Engineer: The target is a primase-like DNA-binding domain-containing protein from Listeria, possibly just one domain of it: GLGMPKAVEKASSEYKSEMDVITAFIEDCCDVGEKQEVDVKVLYETYREWAKDNGQYLMSNTKFGKELGLKFEKKKTNSRRKYIGVALNKEYFKINMNF

The starting nanobody, numbered sequentially rather than by antibody convention, is: QVQLQESGGGLVQAGGSLRLSCAASGSLDYILARGWYRQAPGKLRELVAAIPENGDTLYADSVKGRFTISRDNAKNTVYLQMNSLKAEDTAVYYCNALRVLGGRPNDYWGQGTQVTVSS

Predicted starting complex, target first:
Amino acid sequence: GLGMPKAVEKASSEYKSEMDVITAFIEDCCDVGEKQEVDVKVLYETYREWAKDNGQYLMSNTKFGKELGLKFEKKKTNSRRKYIGVALNKEYFKINMNF
Amino acid sequence: QVQLQESGGGLVQAGGSLRLSCAASGSLDYILARGWYRQAPGKLRELVAAIPENGDTLYADSVKGRFTISRDNAKNTVYLQMNSLKAEDTAVYYCNALRVLGGRPNDYWGQGTQVTVSS
Repeated sequence: GLGMPKAVEKASSEYKSEMDVITAFIEDCCDVGEKQEVDVKVLYETYREWAKDNGQYLMSNTKFGKELGLKFEKKKTNSRRKYIGVALNKEYFKINMNF
Repeated sequence: QVQLQESGGGLVQAGGSLRLSCAASGSLDYILARGWYRQAPGKLRELVAAIPENGDTLYADSVKGRFTISRDNAKNTVYLQMNSLKAEDTAVYYCNALRVLGGRPNDYWGQGTQVTVSS
């Protein structure tokens, strides 16, 4: 036999890849902690470039915001929205600032 | 776009102090970090200090303990306090803003300000 049908195997693999992408992005680019915060717009744009650079699934702004909002609370201050509990890590800045 | 204006450079004796300022104007959305770089003649531009929008400041090893980066959000201005200056600190200092919008993070630069430390 050939194992499970390709359509089912592809759909299962795609779902797992989407879940893994959020985790991988946070592990690569972020620090998690109670005092951490980051602008919603900045985090999405950073994810987009990271995903392109690493050949990862590129979620829309709406889907990324929904998925991140399930993990981290959003707070609005002075017309800026921020995620609470997550921020870009020091290594991200070292790389992007040619440190 | 972002425009950056440095001030505060000049001539100073070794052991002395200077404070550089960098005022930012224009669109400030999507800023990841502000920073200071320097370039001495015949050398590559190097990072001196950075202040991320959120997160800890960063310093080159050669300036730790002597230089302090800070910011005043009300004035959209970043400062570099330079103490215990050495001849090796002589360079053109450039302020920098790092933005992420519609592509890779892009650097925006001021025109530079000369710092000269005499022995």

Analyst: All structures and binding changes here are computed, not measured.

Engineer: The first candidate changes the binder's proline 52 to tyrosine and asparagine 96 to serine. How does predicted binding change?

Analyst: Pro52, in CDR2, rests on the target's Phe93, while Asn96, in CDR3, grazes its Met97. The pair sharply erodes predicted binding, leaving no reliable pose. Tyrosine may crowd Phe93, but either mutation could be responsible.

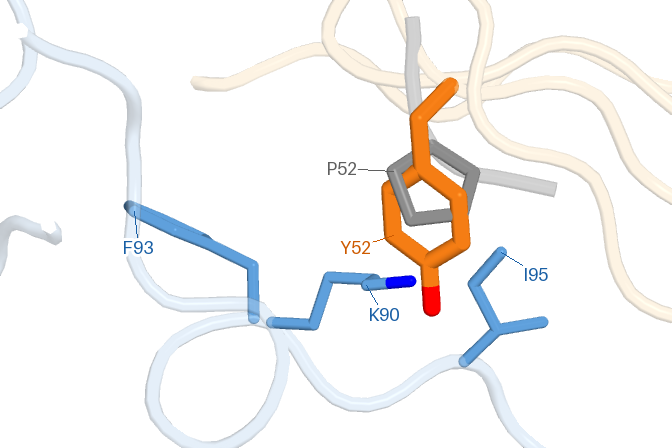
Proline 52 to tyrosine near the target's Lys90, Phe93 and Ile95, with the old side chain gray, the new orange and target residues blue. These views use one predicted model apiece and draw its polar contacts as dashes; the text counts only contacts that most of the models share.

Engineer: Tell me whether aspartate 29 to valine with tyrosine 30 to glutamate affects binding.

Analyst: In CDR1, Asp29 skims the target's Lys41 and Arg80, and Tyr30 lies against its Lys41 and Glu45. Predicted binding weakens greatly, with no dependable pose. Losing the ring and placing an acid near Glu45 could both hurt, though the mutations aren't separated.

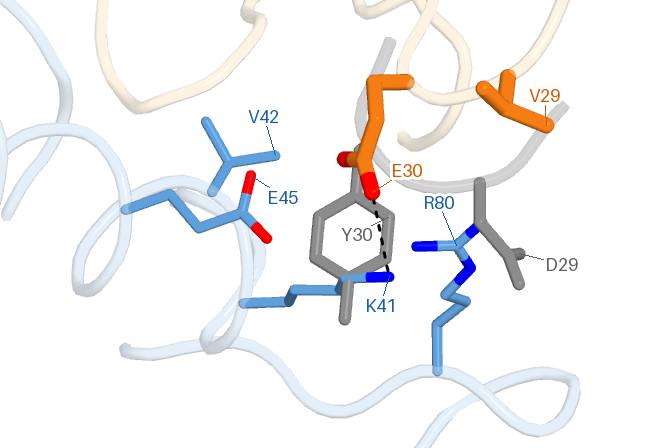
Aspartate 29 to valine and tyrosine 30 to glutamate, with the target's Lys41, Glu45 and Arg80.

Engineer: Would alanine 50 to tryptophan bind better or worse than the running best?

Analyst: Ala50, in CDR2, touches the target's Met97. The prediction is far worse, without a credible pose. There is probably no room for an indole there.

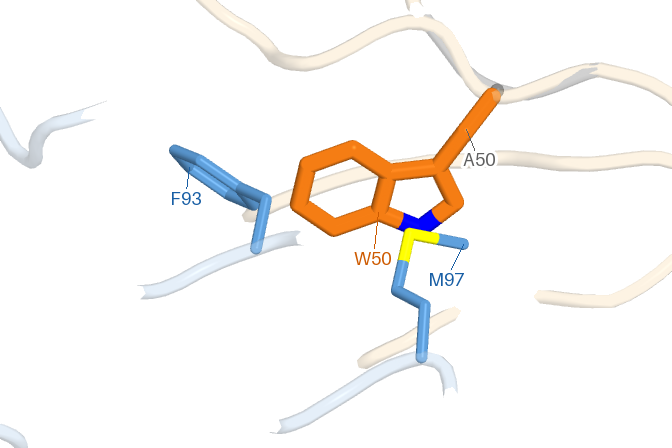
Alanine 50 to tryptophan, overlaid on the earlier pose, with the target's Phe93 and Met97.

Engineer: Could asparagine 96 to glycine weaken the interaction?

Analyst: Asn96 only brushes the target's Met97. Yes, the model expects weaker binding, and the pose becomes uncertain. That faint contact explains little; glycine may loosen the base of CDR3.

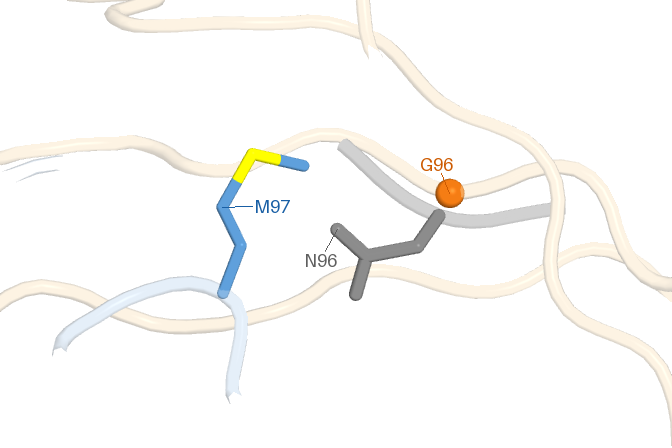
Asparagine 96 to glycine, beside the target's Met97.

Engineer: How does tyrosine 30 to histidine affect the favourability of binding?

Analyst: Tyr30 leans on the target's helical Lys41 and Glu45. Predicted favourability goes down, and no clear pose emerges. A smaller, more polar ring may cover those side chains less well.

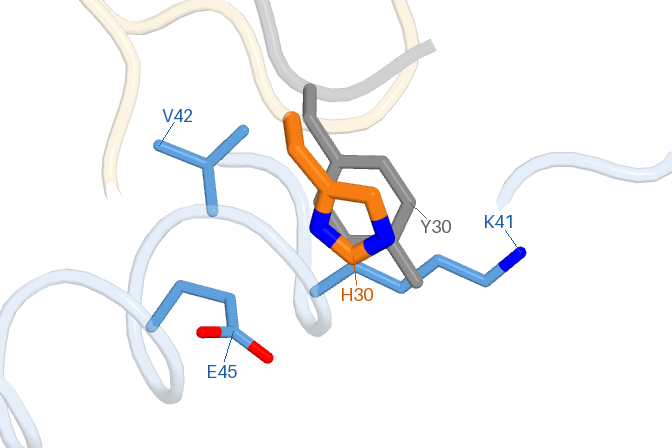
Tyrosine 30 to histidine, with the target's Lys41, Val42 and Glu45.

Engineer: Briefly, how does tyrosine 30 to arginine with tyrosine 59 to aspartate change binding?

Analyst: Tyr30 has those same contacts, and Tyr59, in CDR2, hardly reaches the target's Phe99. The pair erodes predicted binding and leaves the pose unresolved. Every replacement of Tyr30 so far accompanies a loss, suggesting its ring matters, though Asp59 may contribute.

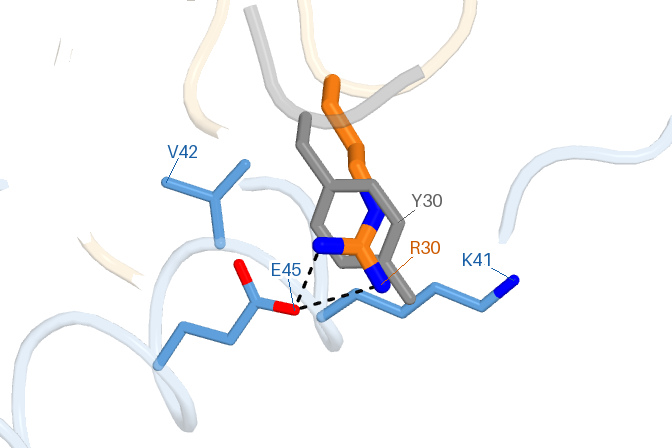
Tyrosine 30 to arginine, with the target's Lys41, Val42 and Glu45.

Engineer: Does glutamate 53 to tyrosine affect binding?

Analyst: Glu53, in CDR2, has no lasting target contact. Predicted binding improves greatly, making this the running best. Tyr53 hydrogen-bonds to the backbone of the target's Glu37 and Leu88 and packs against its Leu88 and Phe93. An idle position apparently becomes an anchor, outweighing lost contacts such as the binder's Asn54 with the target's Glu37.

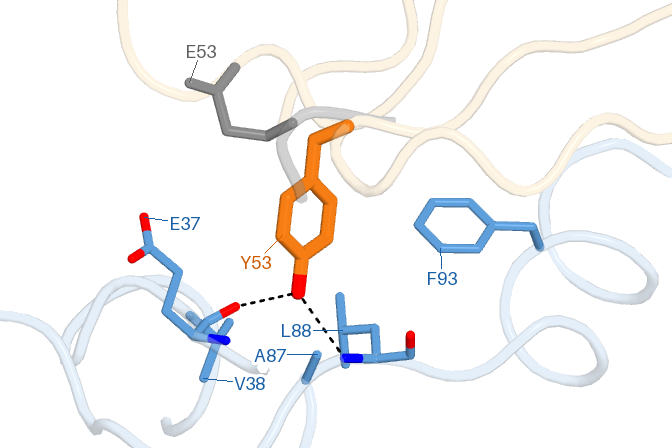
Glutamate 53 to tyrosine, with the target's Glu37, Val38, Leu88 and Phe93.

Engineer: Would valine 100 to isoleucine bind better or worse than the running best?

Analyst: Val100, in CDR3, sits against the target's Glu45. Neither; the prediction is about the same. Ile100 also reaches the target's Thr46, but contacts shift elsewhere, perhaps cancelling any gain. The running best keeps valine.

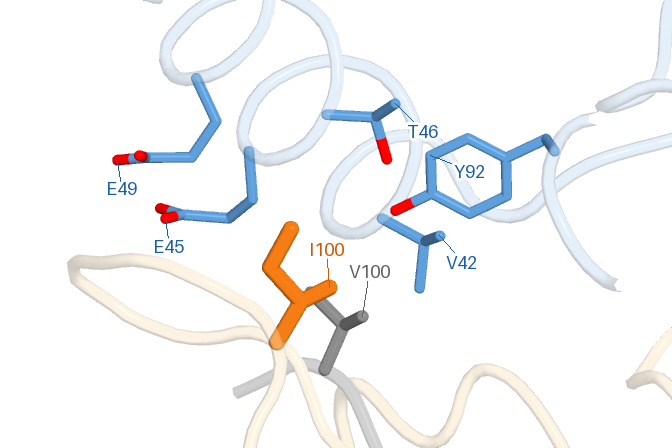
Valine 100 to isoleucine, with the target's Val42, Glu45, Thr46 and Glu49.

Engineer: Could tyrosine 53 to phenylalanine with leucine 58 to tyrosine weaken the interaction?

Analyst: Tyr53 makes those backbone bonds, and Leu58, also in CDR2, nestles among the target's Lys90, Phe93, Lys94 and Phe99. Yes, predicted binding drops steeply, with no trustworthy pose. Either the missing hydroxyl or the added bulk at 58 could explain it.

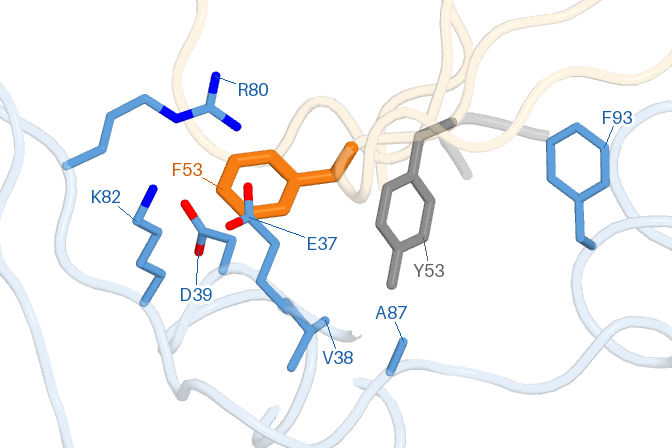
Tyrosine 53 to phenylalanine, with the target's Glu37, Val38 and Phe93.

Engineer: How is favourability affected by tyrosine 53 to phenylalanine alone?

Analyst: Tyr53 both hydrogen-bonds and packs at the target's Leu88. Predicted favourability falls a long way, again without a firm pose. Only the hydroxyl is removed, so its bonds to the target's Glu37 and Leu88 backbone look essential.

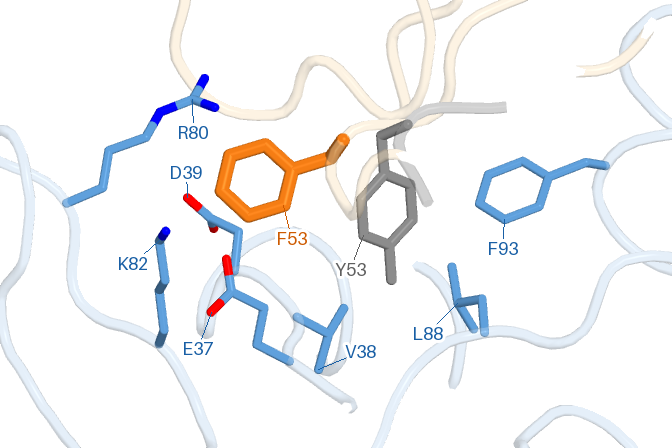
Tyrosine 53 to phenylalanine, with the target's Glu37, Leu88 and Phe93.

Engineer: Explain how leucine 32 to isoleucine with asparagine 54 to arginine changes binding.

Analyst: Leu32, in CDR1, contacts the target's Val42, Tyr92 and Phe93; Asn54, in CDR2, grazes its Gln36 and Leu88. Predicted binding erodes badly, and no pose is convincing. A long, charged arginine might disturb neighbouring Tyr53, but this pair can't assign blame.

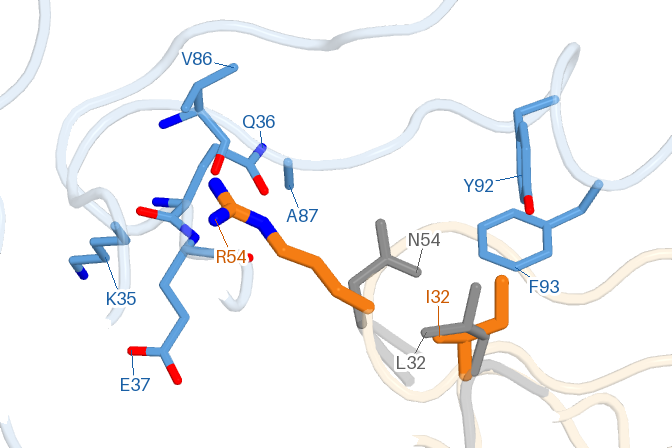
Leucine 32 to isoleucine and asparagine 54 to arginine, overlaid on the earlier pose, with the target's Gln36, Glu37, Tyr92 and Phe93.

Engineer: Tell me whether tyrosine 53 to glycine with leucine 58 to serine affects binding.

Analyst: Both original residues pack against the target's Phe93, and Tyr53 adds its backbone bonds. Predicted binding weakens drastically, with no settled pose. Stripping both side chains presumably removes much of CDR2's grip.

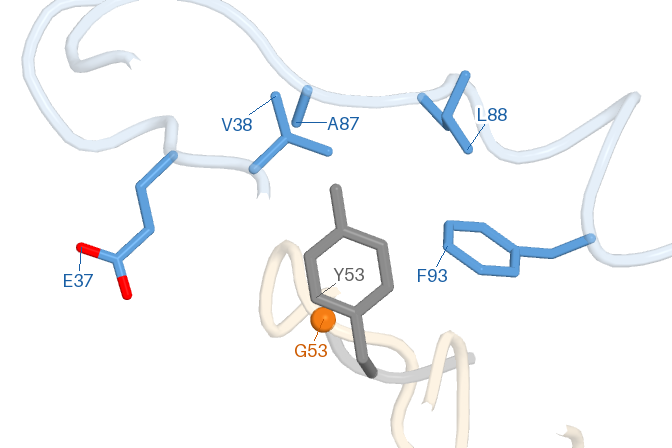
Tyrosine 53 to glycine, with the target's Glu37, Leu88 and Phe93.

Engineer: Would alanine 33 to aspartate with leucine 58 to tryptophan bind better or worse?

Analyst: Ala33, in CDR1, touches the target's Phe93 and Met97, and Leu58 lies between its Phe93 and Phe99. The prediction is much worse, with no reliable pose. A charge against that nonpolar patch, an oversized ring, or both may be responsible.

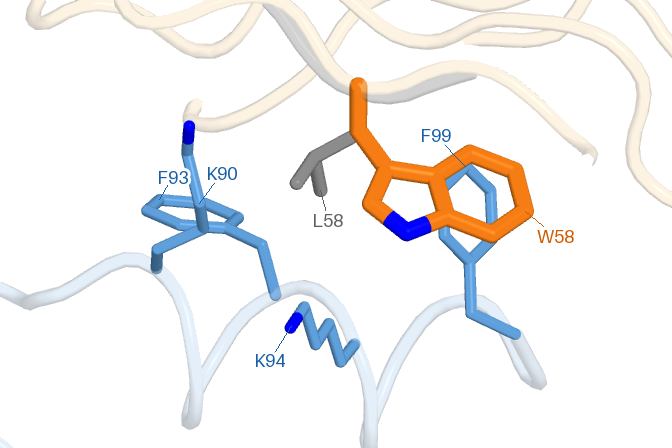
Leucine 58 to tryptophan, overlaid on the earlier pose, with the target's Lys90, Phe93, Lys94 and Phe99.

Engineer: Could arginine 104 to phenylalanine weaken the interaction?

Analyst: Arg104, in CDR3, forms salt bridges with the target's Glu49 and Asp53. Yes, it is predicted to. Phe104 rests on the target's Lys52 instead, which probably doesn't repay the loss of polar contact with those acids.

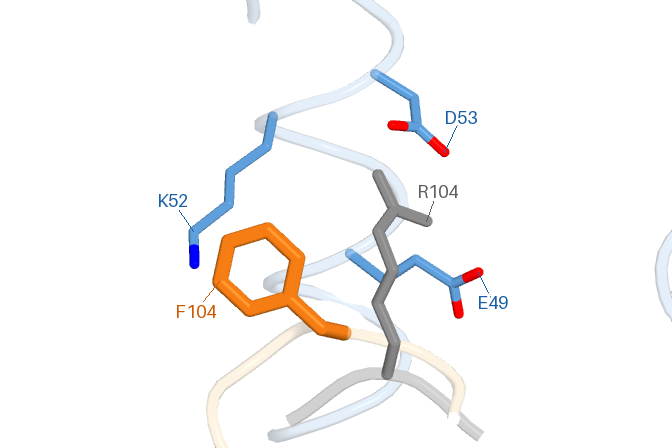
Arginine 104 to phenylalanine, with the target's Glu49, Lys52 and Asp53.

Engineer: How is favourability affected by leucine 32 to isoleucine with valine 100 to isoleucine?

Analyst: Leu32 meets the target's Val42, Tyr92 and Phe93, and Val100 its Glu45. Predicted favourability goes up, and this becomes the running best. Ile32 keeps those partners, while Ile100 spans the target's Glu45, Thr46 and Glu49. The binder's Gly102 also regains a backbone hydrogen bond to Glu45. Ile100 alone is neutral, so the gain may come from Ile32 or the combination. It also makes Arg54 the likelier culprit earlier.

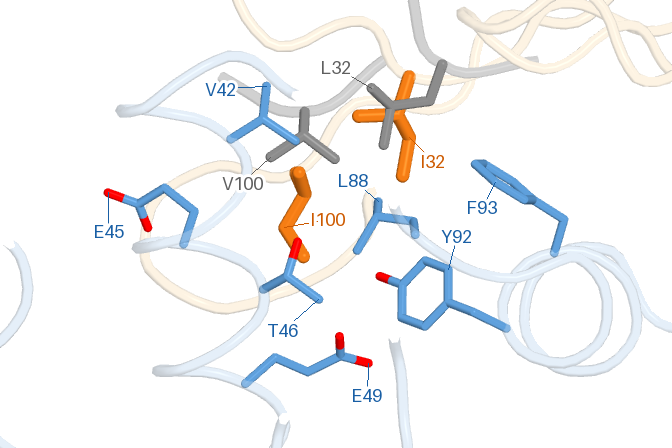
Leucine 32 to isoleucine and valine 100 to isoleucine, with the target's Val42, Glu45, Thr46, Glu49, Tyr92 and Phe93.

Engineer: How does proline 52 to methionine change binding?

Analyst: Pro52 sits on the target's Phe93. The mutation erodes predicted binding. Met52 contacts the target's Lys90 instead, and the binder's Ile32 loses the target's Val42 and Tyr92. Compact, rigid proline probably keeps the neighbouring loops seated.

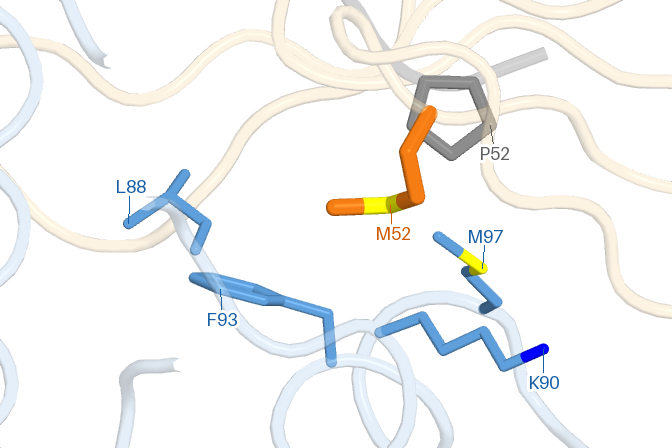
Proline 52 to methionine, with the target's Leu88, Lys90, Phe93 and Met97.

Engineer: Does arginine 104 to tyrosine with proline 105 to threonine affect binding?

Analyst: In the running best, Arg104 now only skims the target's Glu49, while Pro105 packs against it. Predicted binding improves, and both mutations are kept. Thr105 hydrogen-bonds to Glu49 through backbone and side chain, which proline cannot do; Tyr104 lightly touches the target's Glu49 and Lys52. The new bonds plausibly help, and arginine has no salt bridges left to lose, but neither mutation is isolated.

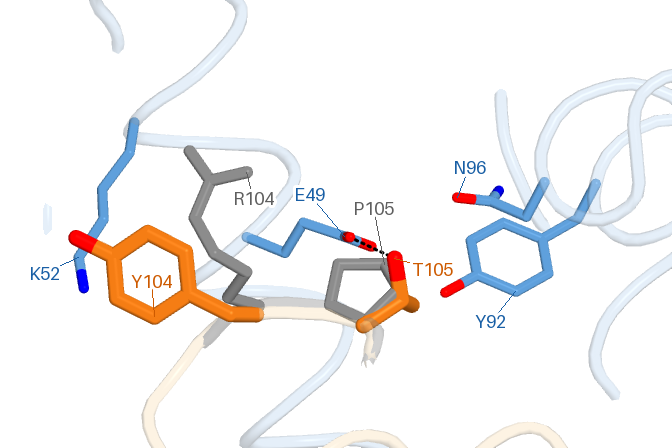
Arginine 104 to tyrosine and proline 105 to threonine, with the target's Glu49 and Lys52.

Engineer: Which design is best overall?

Analyst: That last candidate, carrying Ile32, Tyr53, Ile100, Tyr104 and Thr105. It is predicted to bind far better than the start, with a confidently modelled interface: QVQLQESGGGLVQAGGSLRLSCAASGSLDYIIARGWYRQAPGKLRELVAAIPYNGDTLYADSVKGRFTISRDNAKNTVYLQMNSLKAEDTAVYYCNALRILGGYTNDYWGQGTQVTVSS

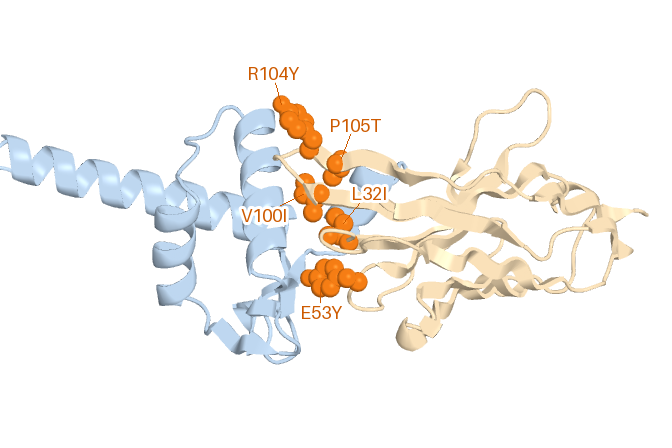
The final complex, target pale blue and binder pale orange, with side chains that differ from the start as orange spheres.

Engineer: What does this target want from a binder?

Analyst: The predictions favor nonpolar packing around the target's Phe93 and Met97: small binder residues at 33 and 50, proline at 52, and medium aliphatics at 32 and 58. The binder's framework helps, with Leu47 packing on Met97 and Tyr37 bonding to its backbone. The clearest preference is tyrosine at binder position 53, hydrogen-bonding to the backbone of the target's Glu37 and Leu88.

Along the target's helix from Lys41 to Glu49, they favor the binder's Tyr30, a branched aliphatic at 100, and hydrogen bonds from Gly102, Gly103 and Thr105. They argue against losing the Tyr53 hydroxyl, replacing Tyr30, adding bulk at 50 or 52, glycine at 96, or dropping polar contact with the target's Glu49. Charge at 33 or 54 and large rings at 58 also look risky, though those appear only in pairs.